Target, a DUF222 domain-containing protein from Actinomycetes (possibly one domain of it): MDSHLDHMPVLSRGRHRNPKRGACFMELASYLAGERWSDHPACTHPLLAALARLVNDNTGDDNRSKLIGLVPSIIGLNSDDLRVDAVIALRCATTALPVAAAERQLALAVSVLAAEEMLARLDGAPSGRLSEAGRQALEGAPKATEQARRFSRAAKITERGFRRYAAPNAVQLSVVGIVQACVADPDALLRELLESAIADCASLIRPGLPTTTAAPVRG

Starting design, a 65-residue minibinder: MTEEEKKKIEKEAKRVEFIAKLLAGSFDNEEEIEEALKEYDDLEEVKKEIKELKKISKEVEEARE

Folding the sequences together gives this model.
């Protein structure tokens, strides 16, 4: 199979068996990392890679090329630390909640609260702590937040359930929420989300290197 | 409020409760999810939504291996 790229490709939706058929965000990341051609490079955190694939596939054809500059930045961002999963989920949910349609707001508010509780637990901080991003997102959806808090007080969060279900589902529901939002440029918001999530992960995995991203979620 | 509207609201509340449990990280495995689904009569919409959410969970979990 010929996996060599002669020129930087235009990003395409979906998965491609080889570079002649096109490349998605994570396939290009695999190639640049020197890994086998796939959309699941070993060097990238699986949840972050899932976000990247979702953003790639849900970005319109006219705007997908704007993602290509981010591809090098995702390489090597991998860790088994559950904090990384929680930070990704929190970035996604706090980005989506302020723009999401009303019927999606309760689920996204629960996702914010679950990620915040997991981070507080991992930090040894009191239950109920909120990052600034979490506070702002929840304040923008007060009815959904009230309902989410009542449910969350009764729910028991586990590390295994969060890692396996809550975090991946928060990522998916957040991307869908942005895609279906009534905002001027959902593609730009998806791109900003991915850029911010990459920067959040870099801050956790490679502390001490400069980042160019928006405000951190590590409240 | 009609009986049809009342049943629709009750069905939606049950769907939201189940999705919220999933998003809160309350389930550790598929057996717990399936056992919890038994508490919700005739929730075909919940089963469809869970199928899609399980897809990304499975994809990510397999990539961790």
């Amino acid at each position: 199979m010929d996996s060599h790229l002669d020129h930087m490709p235009v990003l395409s939706r979906g998965r491609h068996r080889n570079p002649k058929r096109g490349a998605c965000f994570m396939e290009l990341a695999s190639y640049l990392a020197g890994e086998r051609w796939s959309d699941h490079p070993a060097c990238t955190h699986p949840l972050l890679a899932a976000l990247a694939r979702l953003v790639n596939d849900n970005t319109g054809d006219d705007n997908r090329s704007k993602l290509i500059g981010l591809v090098p930045s995702i390489i090597g961002l991998n860790s088994d630390d559950l904090r990384v999963d929680a930070v990704i989920a929190l970035r996604c949910a706090t980005t989506a909640l302020p723009v999401a349609a009303a019927e999606r707001q309760l689920a996204l508010a629960v996702s914010v609260l679950a990620a915040e509780e997991m981070l507080a637990r991992l930090d040894g901080a009191p239950s109920g702590r909120l990052s600034e991003a979490g506070r702002q997102a929840l304040e923008g959806a007060p009815k959904a937040t009230e309902q989410a808090r009542r449910f969350s007080r009764a729910a028991k969060i586990t590390e295994r359930g969060f890692r396996r279900y809550a975090a991946p589902n928060a990522v998916q529901l957040s991307v869908v929420g942005i895609v279906q939002a009534c905002v001027a440029d959902p593609d730009a918001l998806l791109r900003e989300l991915l850029e911010s999530a990459i920067a959040d992960c870099a801050s956790l995995i490679r502390p001490g290197l400069p980042t160019t991203t928006a405000a951190p979620v590590r409240g | 409020m009609t009986e049809e509207e009342k049943k629709k609201i009750e069905k939606e509340a049950k769907r939201v409760e189940f999705i919220a449990k999933l998003l809160a990280g309350s389930f550790d495995n598929e057996e717990e999810i399936e056992e919890a689904l038994k508490e919700y009569d005739d929730l075909e919409e919940v089963k469809k939504e869970i199928k899609e959410l399980k897809k990304i969970s499975k994809e990510v979990e397999e990539a961790r291996e």

The site is mostly helical. The binder's first helix lies against target Leu106, Ala107 and Phe151, and the following loop passes target Thr158 and Arg160. Its second helix meets target Tyr165, while its third runs from target Gln172 and Pro168 toward Pro46 and Asp85. All structures and binding effects here are computed, with no experimental measurements behind them.

Each variant is built on the incumbent, the best design so far, and compared with it. Mutations always refer to the binder.

## Variant 1: S26K, F27M, I56T

Binder Ser26 and Phe27, in the loop, only skim the target, while Ile56 rests on target Pro168 and Gln172. Predicted binding is weaker, so the starting design stays. Lys26 hydrogen-bonds to the backbone of target Phe151 and Thr56 to Gln172, but binder Asp28 and Ser57 lose hydrogen bonds to the target backbone. A polar threonine may suit the proline surface less well, though the three mutations cannot be separated.

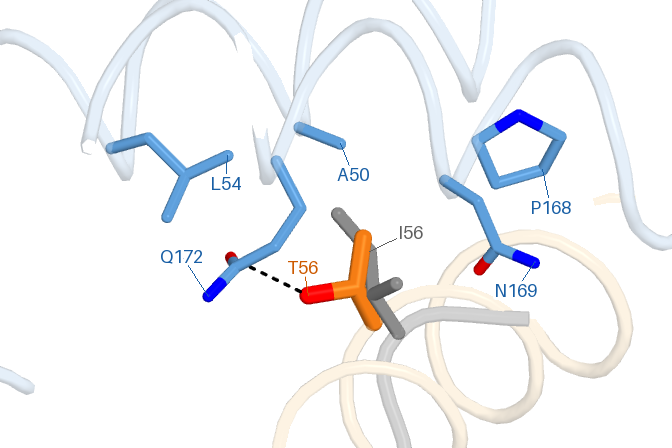
I56T, with the old side chain in gray, the new one in orange, and target residues including Pro168, Asn169 and Gln172 in blue. In every panel, a dashed line is a polar contact in that particular model; the text follows the consensus of the predictions, so the two can differ.

## Variant 2: E61Q

Glu61, on the binder's third helix, just grazes target Arg164. Predicted binding is essentially unchanged, and the mutation is not kept. Gln61 lies against Arg164 and hydrogen-bonds to its side chain and backbone. Losing a negative charge near an arginine may offset those gains.

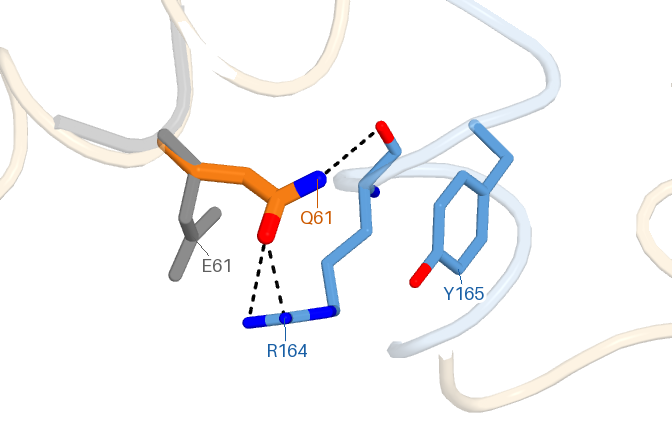
E61Q beside target Arg164 and Tyr165.

## Variant 3: I56V

This shortens binder Ile56, which touches target Pro168 and Gln172, by one carbon. The incumbent stays, as predicted binding is about the same. Val56 reaches only Gln172, while binder Ser57 picks up Pro168 and loses its hydrogen bonds to target Arg164 and Asn169. Apparently a smaller nonpolar residue will do here, and those serine bonds are dispensable.

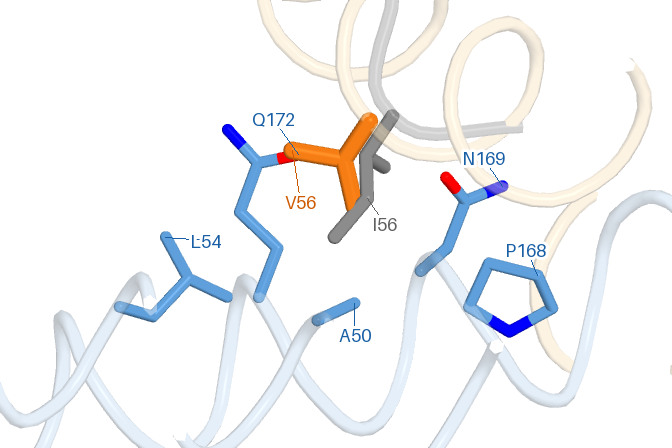
I56V with target Ala50, Leu54, Pro168, Asn169 and Gln172.

## Variant 4: L22D

Leu22, late in the binder's first helix, leans on target Tyr165 and Asn169. With aspartate there, predicted binding weakens, and leucine is retained. Asp22 hydrogen-bonds to Asn169 but no longer covers the tyrosine. That bond probably cannot repay the lost nonpolar contact and the cost of drawing a carboxylate out of water.

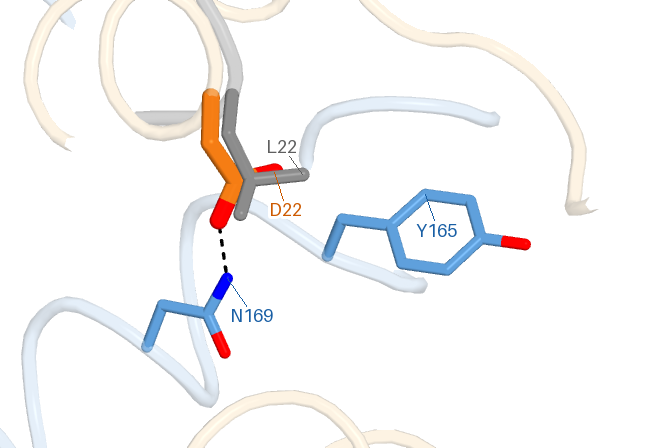
L22D next to target Tyr165 and Asn169.

## Variant 5: A20V, A63Y, R64Y

Binder Ala20 touches target Phe151, and Ala63 touches Pro46. Binder Arg64 forms a salt bridge with target Asp85, contacts Pro46 and hydrogen-bonds to the backbone of Arg163, despite their like charges. The variant is dropped because predicted binding is weaker. Val20 extends to target Val110 and both tyrosines meet Pro46, but Arg64's polar interactions vanish, as does binder Glu59's hydrogen bond to target His40. The salt bridge is a plausible cause, though it is not isolated.

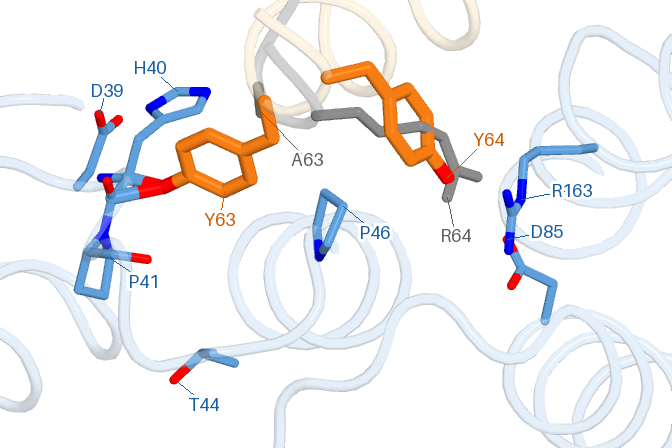
R64Y and A63Y near target His40, Pro46, Asp85 and Arg163.

## Variant 6: N29D, E52F

Binder Asn29 sits in the loop at the fringe of target Arg164 and Tyr165, and Glu52, on the third helix, hardly reaches target Gln172. Predicted binding is stronger, and both mutations enter the incumbent. Phe52 lies against Gln172, and binder Leu53 and Ile56 gain contacts with target Asn169. The ring may seat this helix more snugly. Asp29 remains peripheral but adds negative charge near an arginine, so either mutation could contribute.

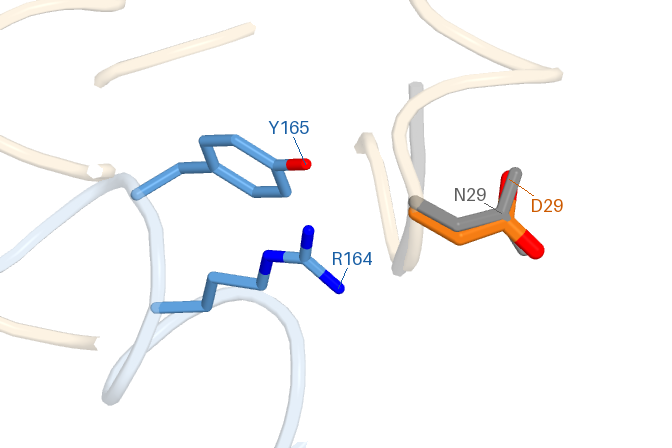
N29D near target Arg164 and Tyr165.

## Variant 7: A24M

Ala24, at the end of the binder's first helix, is only loosely in touch with target Val110, Ala114, Ala155, Ile157 and Ala166. Methionine makes predicted binding stronger and is carried forward. Met24 nestles among target Val110, Ala114, Ser152, Ala155 and Ile157, and binder Ser26 gains a hydrogen bond to the backbone of target Lys156. The long, flexible side chain likely fills a hydrophobic pocket that alanine leaves mostly empty.

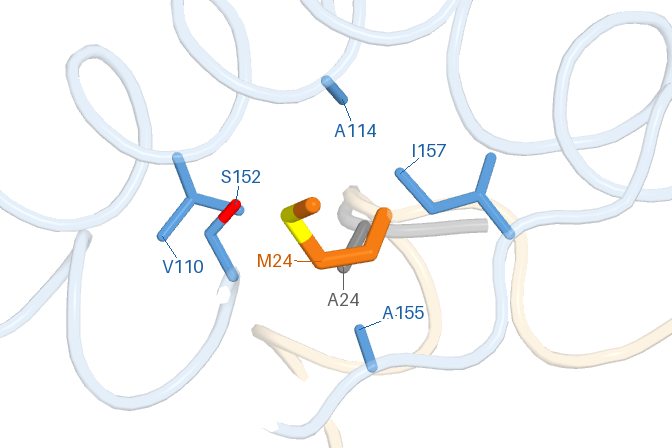
A24M among target Val110, Ala114, Ser152, Ala155 and Ile157.

## Variant 8: F52Y, L53S, R64F

On the binder's third helix, Phe52 meets target Gln172, Leu53 covers Asn169 and Leu173, and Arg64 pairs with Asp85. The result is weaker predicted binding, and nothing is kept. Tyr52 adds target Leu54, Ser53 hydrogen-bonds to Asn169 but leaves Leu173, and Phe64 lies against His45, Pro46, Ser79, Asp80 and Arg163. These new contacts may not make up for losing a leucine pairing and the salt bridge.

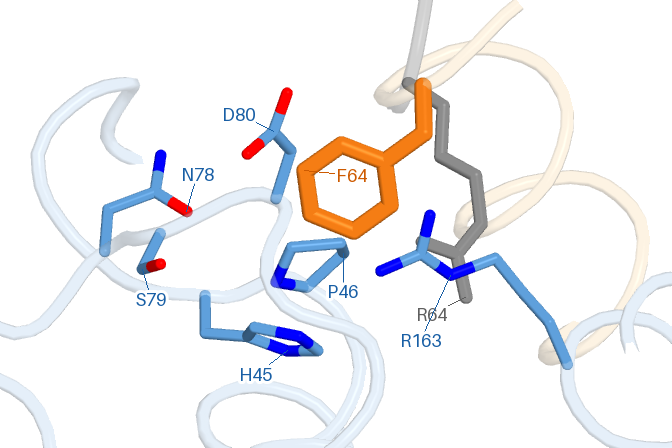
R64F near target His45, Pro46, Ser79, Asp80 and Arg163, with the old binder superimposed on the new pose.

## Variant 9: S26W, F27W, D28N

In the binder's loop, Ser26 bonds to the backbone of target Lys156, Phe27 brushes Gly161 and Tyr165, and Asp28 holds Thr158 and Arg160. Predicted binding hardly moves, leaving the incumbent in place. Trp26 spreads across target Phe151, Arg153 and Lys156, Trp27 stays marginal, and Asn28 preserves the hydrogen bond to Thr158. The loop seems to accept bulk without profiting from it, though opposing effects could be canceling.

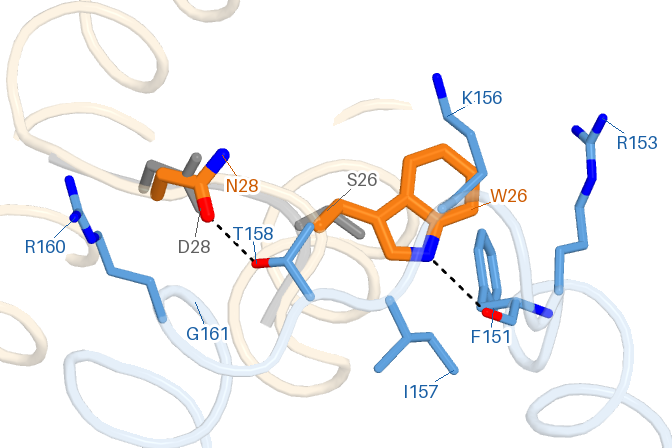
D28N and S26W with target Phe151, Arg153, Lys156, Thr158 and Arg160.

## Variant 10: L22M, A63L

Binder Leu22 rests on target Tyr165, and Ala63 on Pro46. There is no real change in predicted binding, so neither mutation is adopted. Met22 keeps the tyrosine contact, as might be expected of another nonpolar side chain. Leu63 adds target His40, while binder Glu59 loses its salt bridge to target Arg53, which may be an even trade.

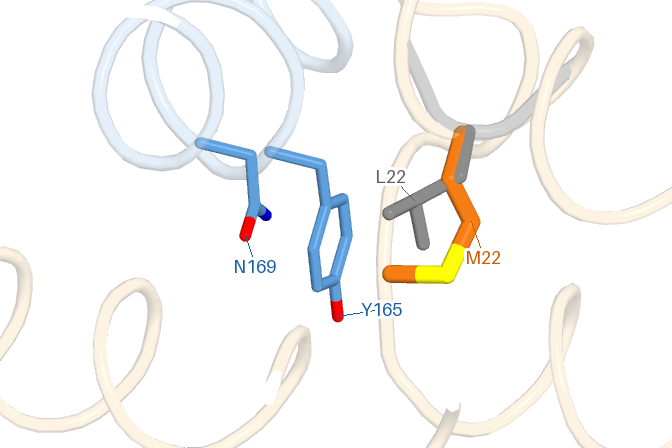
L22M against target Tyr165 and Asn169.

## Variant 11: L22A, I33K

Leu22 and Ile33, on the binder's first and second helices, both press against target Tyr165. Predicted binding is far weaker, and the incumbent stands. Neither Ala22 nor Lys33 makes much contact with the ring, and binder Gly25 and Ser26 lose their hydrogen bonds to target Thr158 and Lys156. Stripping away this nonpolar support probably loosens the intervening loop too.

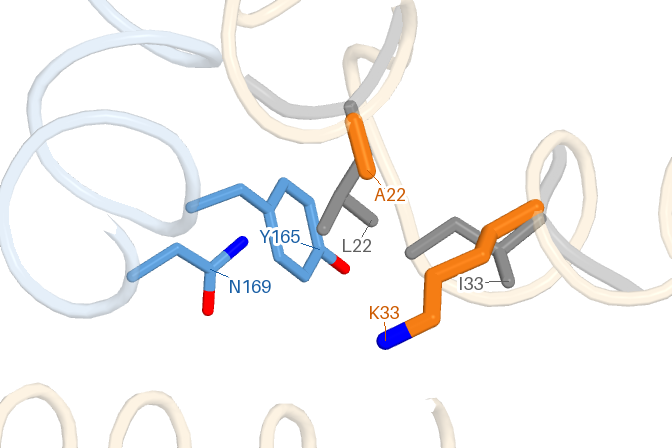
L22A and I33K beside target Tyr165 and Asn169.

## Variant 12: L22V, S26A, I33V

Binder Leu22 and Ile33, the partners of target Tyr165, both become valine, and Ser26, bonded to the backbone of target Lys156, becomes alanine. Predicted binding holds about level, and the variant is set aside. Both valines still reach Tyr165, while Ala26 gives up the hydrogen bond. Compared with variant 11, this suggests that nonpolar contact with the tyrosine matters more than the exact side chain providing it.

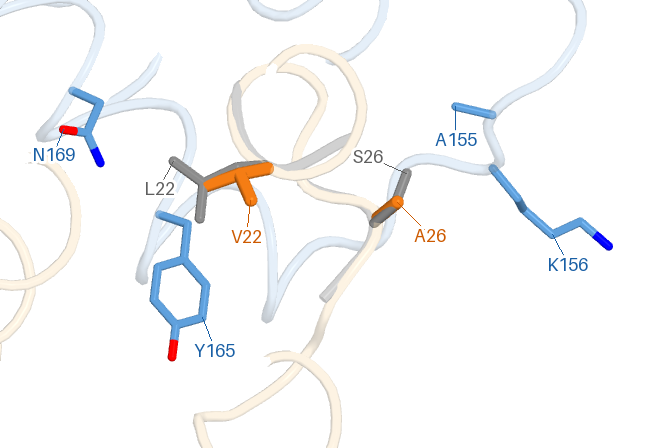
L22V and S26A with target Ala155, Lys156, Tyr165 and Asn169.

## Variant 13: A20T, S57P, E61Q

Binder Ala20 touches target Phe151, Ser57 contacts Tyr165 and hydrogen-bonds to Arg164 and Asn169, and Glu61 lies along Arg164. Together the mutations give stronger predicted binding, and all three join the incumbent. Thr20 adds target Val110 and Ser152, Pro57 fits against Tyr165, Pro168 and Asn169, and Gln61 stays on Arg164. Proline usually strains a helix, but its ring may pay for that with a closer fit. E61Q alone made little difference earlier, which points tentatively to the other two.

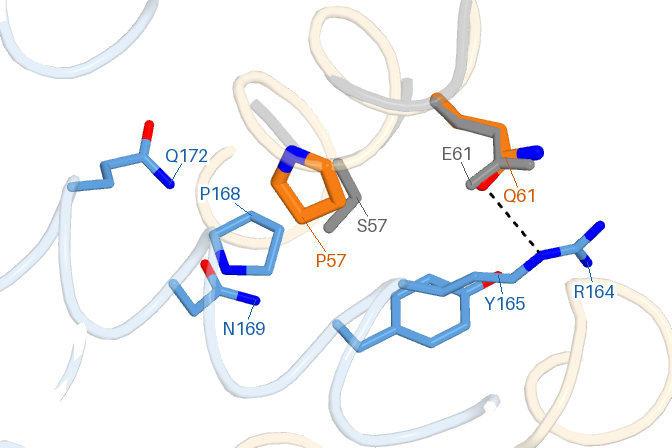
S57P and E61Q near target Arg164, Tyr165, Pro168 and Asn169.

## Variant 14: F52V, R64L

Binder Phe52 lies on target Gln172, and Arg64 contacts Pro46 and Arg163 while pairing with Asp85. Predicted binding becomes much weaker, so both residues stay. Val52 has no lasting target contact, Leu64 only grazes Arg163, and binder Val60 comes off Pro46. The third helix seems to lose its grip at two separate points, and how the cost divides is unknown.

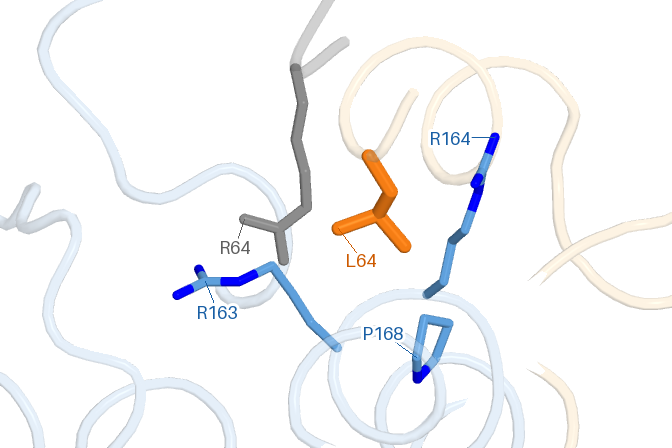
R64L near target Arg163, Arg164 and Pro168, with the old binder overlaid on the new pose.

## Variant 15: I9K

Ile9, early in the binder's first helix, makes no consistent contact with the target. Lysine leaves predicted binding much as it was and is not kept. Lys9 does not engage the target either, which likely explains the indifference.

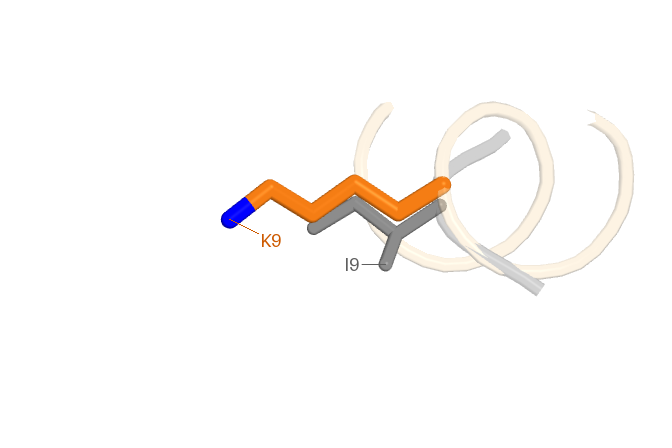
I9K, with no target residue near enough to draw.

## Variant 16: M24L, E30M, I56H

Binder Met24 fills the pocket between target Val110 and Ile157, Glu30 hydrogen-bonds to Tyr165, and Ile56 touches Leu54, Pro168 and Gln172. This combination is discarded, with far weaker predicted binding. Leu24 misses target Ala155, Met30 keeps only a backbone hydrogen bond to Tyr165, and His56 bonds to the backbone of Pro168 but leaves Leu54. Binder Glu59 also loses target Arg53. Several modest losses may add up, but the contacts single out no cause.

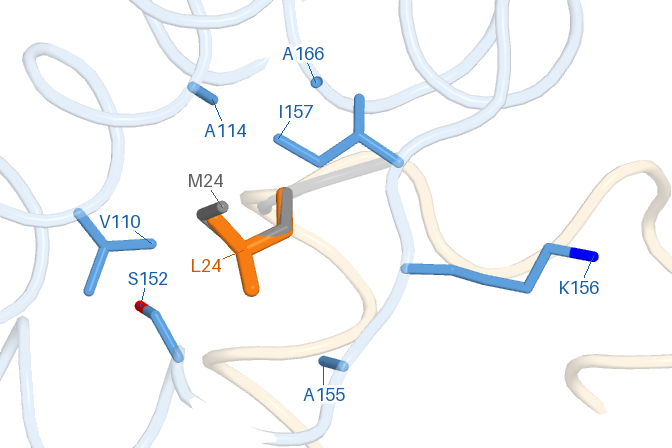
M24L among target Val110, Ala114, Ser152, Ala155 and Ile157.

## Variant 17: T20F, F27K

Binder Thr20 sits against target Val110, Phe151 and Ser152, while Phe27 is at the edge of Gly161 and Tyr165. Predicted binding is much weaker, and the incumbent is retained. Phe20 reaches target Leu106 and Ala107, but binder Val16 leaves Phe151, and Glu30 trades its hydrogen bonds to Tyr165 for a salt bridge with Arg164. The large ring may shift the binder. Lys27 stays peripheral, though losing Phe27 could disturb the binder's own packing.

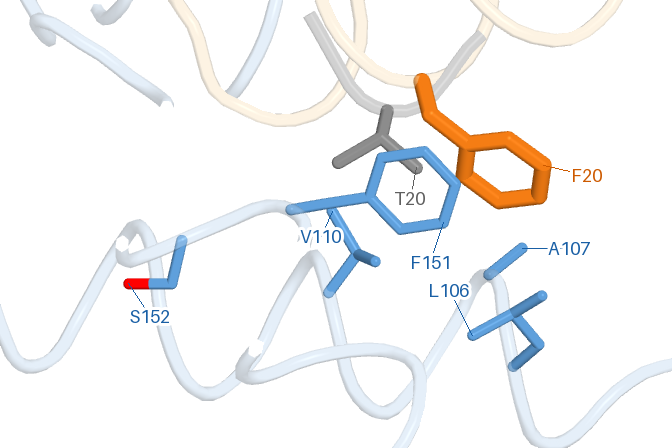
T20F with target Leu106, Ala107, Val110, Phe151 and Ser152.

## The resulting design

The best design overall is variant 13, carrying A20T, A24M, N29D, E52F, S57P and E61Q: MTEEEKKKIEKEAKRVEFITKLLMGSFDDEEEIEEALKEYDDLEEVKKEIKFLKKIPKEVQEARE

Its predicted binding is far stronger than the starting design's, and its interface is modelled with confidence.

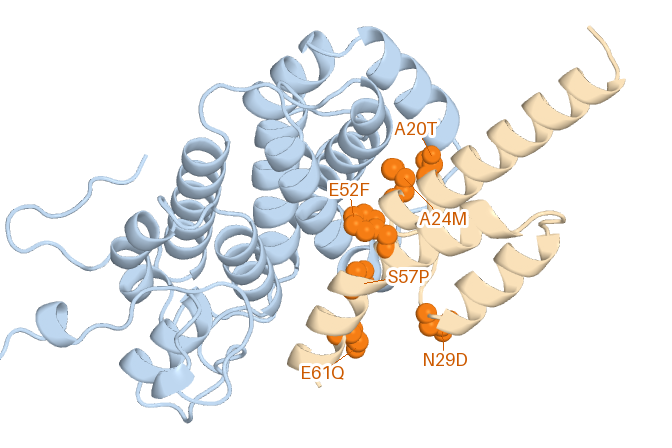
The final complex, with the target in pale blue, the binder in pale orange and the side chains that differ from the start as orange spheres.

## What this target wants

The predictions favor filling the target's Val110, Ala114 and Ile157 pocket with methionine at binder position 24, the one gain traced to a single mutation. They also favor nonpolar residues at binder 22 and 33 against target Tyr165, where valine suffices, alongside Glu30's hydrogen bonds. Binder 20 appears to suit a modest side chain such as threonine. In the loop, binder 28 holds target Thr158 as either aspartate or asparagine, and 26 is permissive.

On the third helix, the favored binder has phenylalanine at 52, leucine at 53, isoleucine or valine at 56 and proline at 57, covering the target from Tyr165 to Leu173. Binder Arg64 pairs with target Asp85, and every variant replacing it has weaker predicted binding, although it never changes alone.

The predictions argue against aspartate at binder 22 and against uncovering target Tyr165. Less directly, they disfavor a large ring at binder 20, a small residue at 52 and polar residues at 53 or 56. Extra hydrogen bonds seem a poor exchange for nonpolar contact on this surface.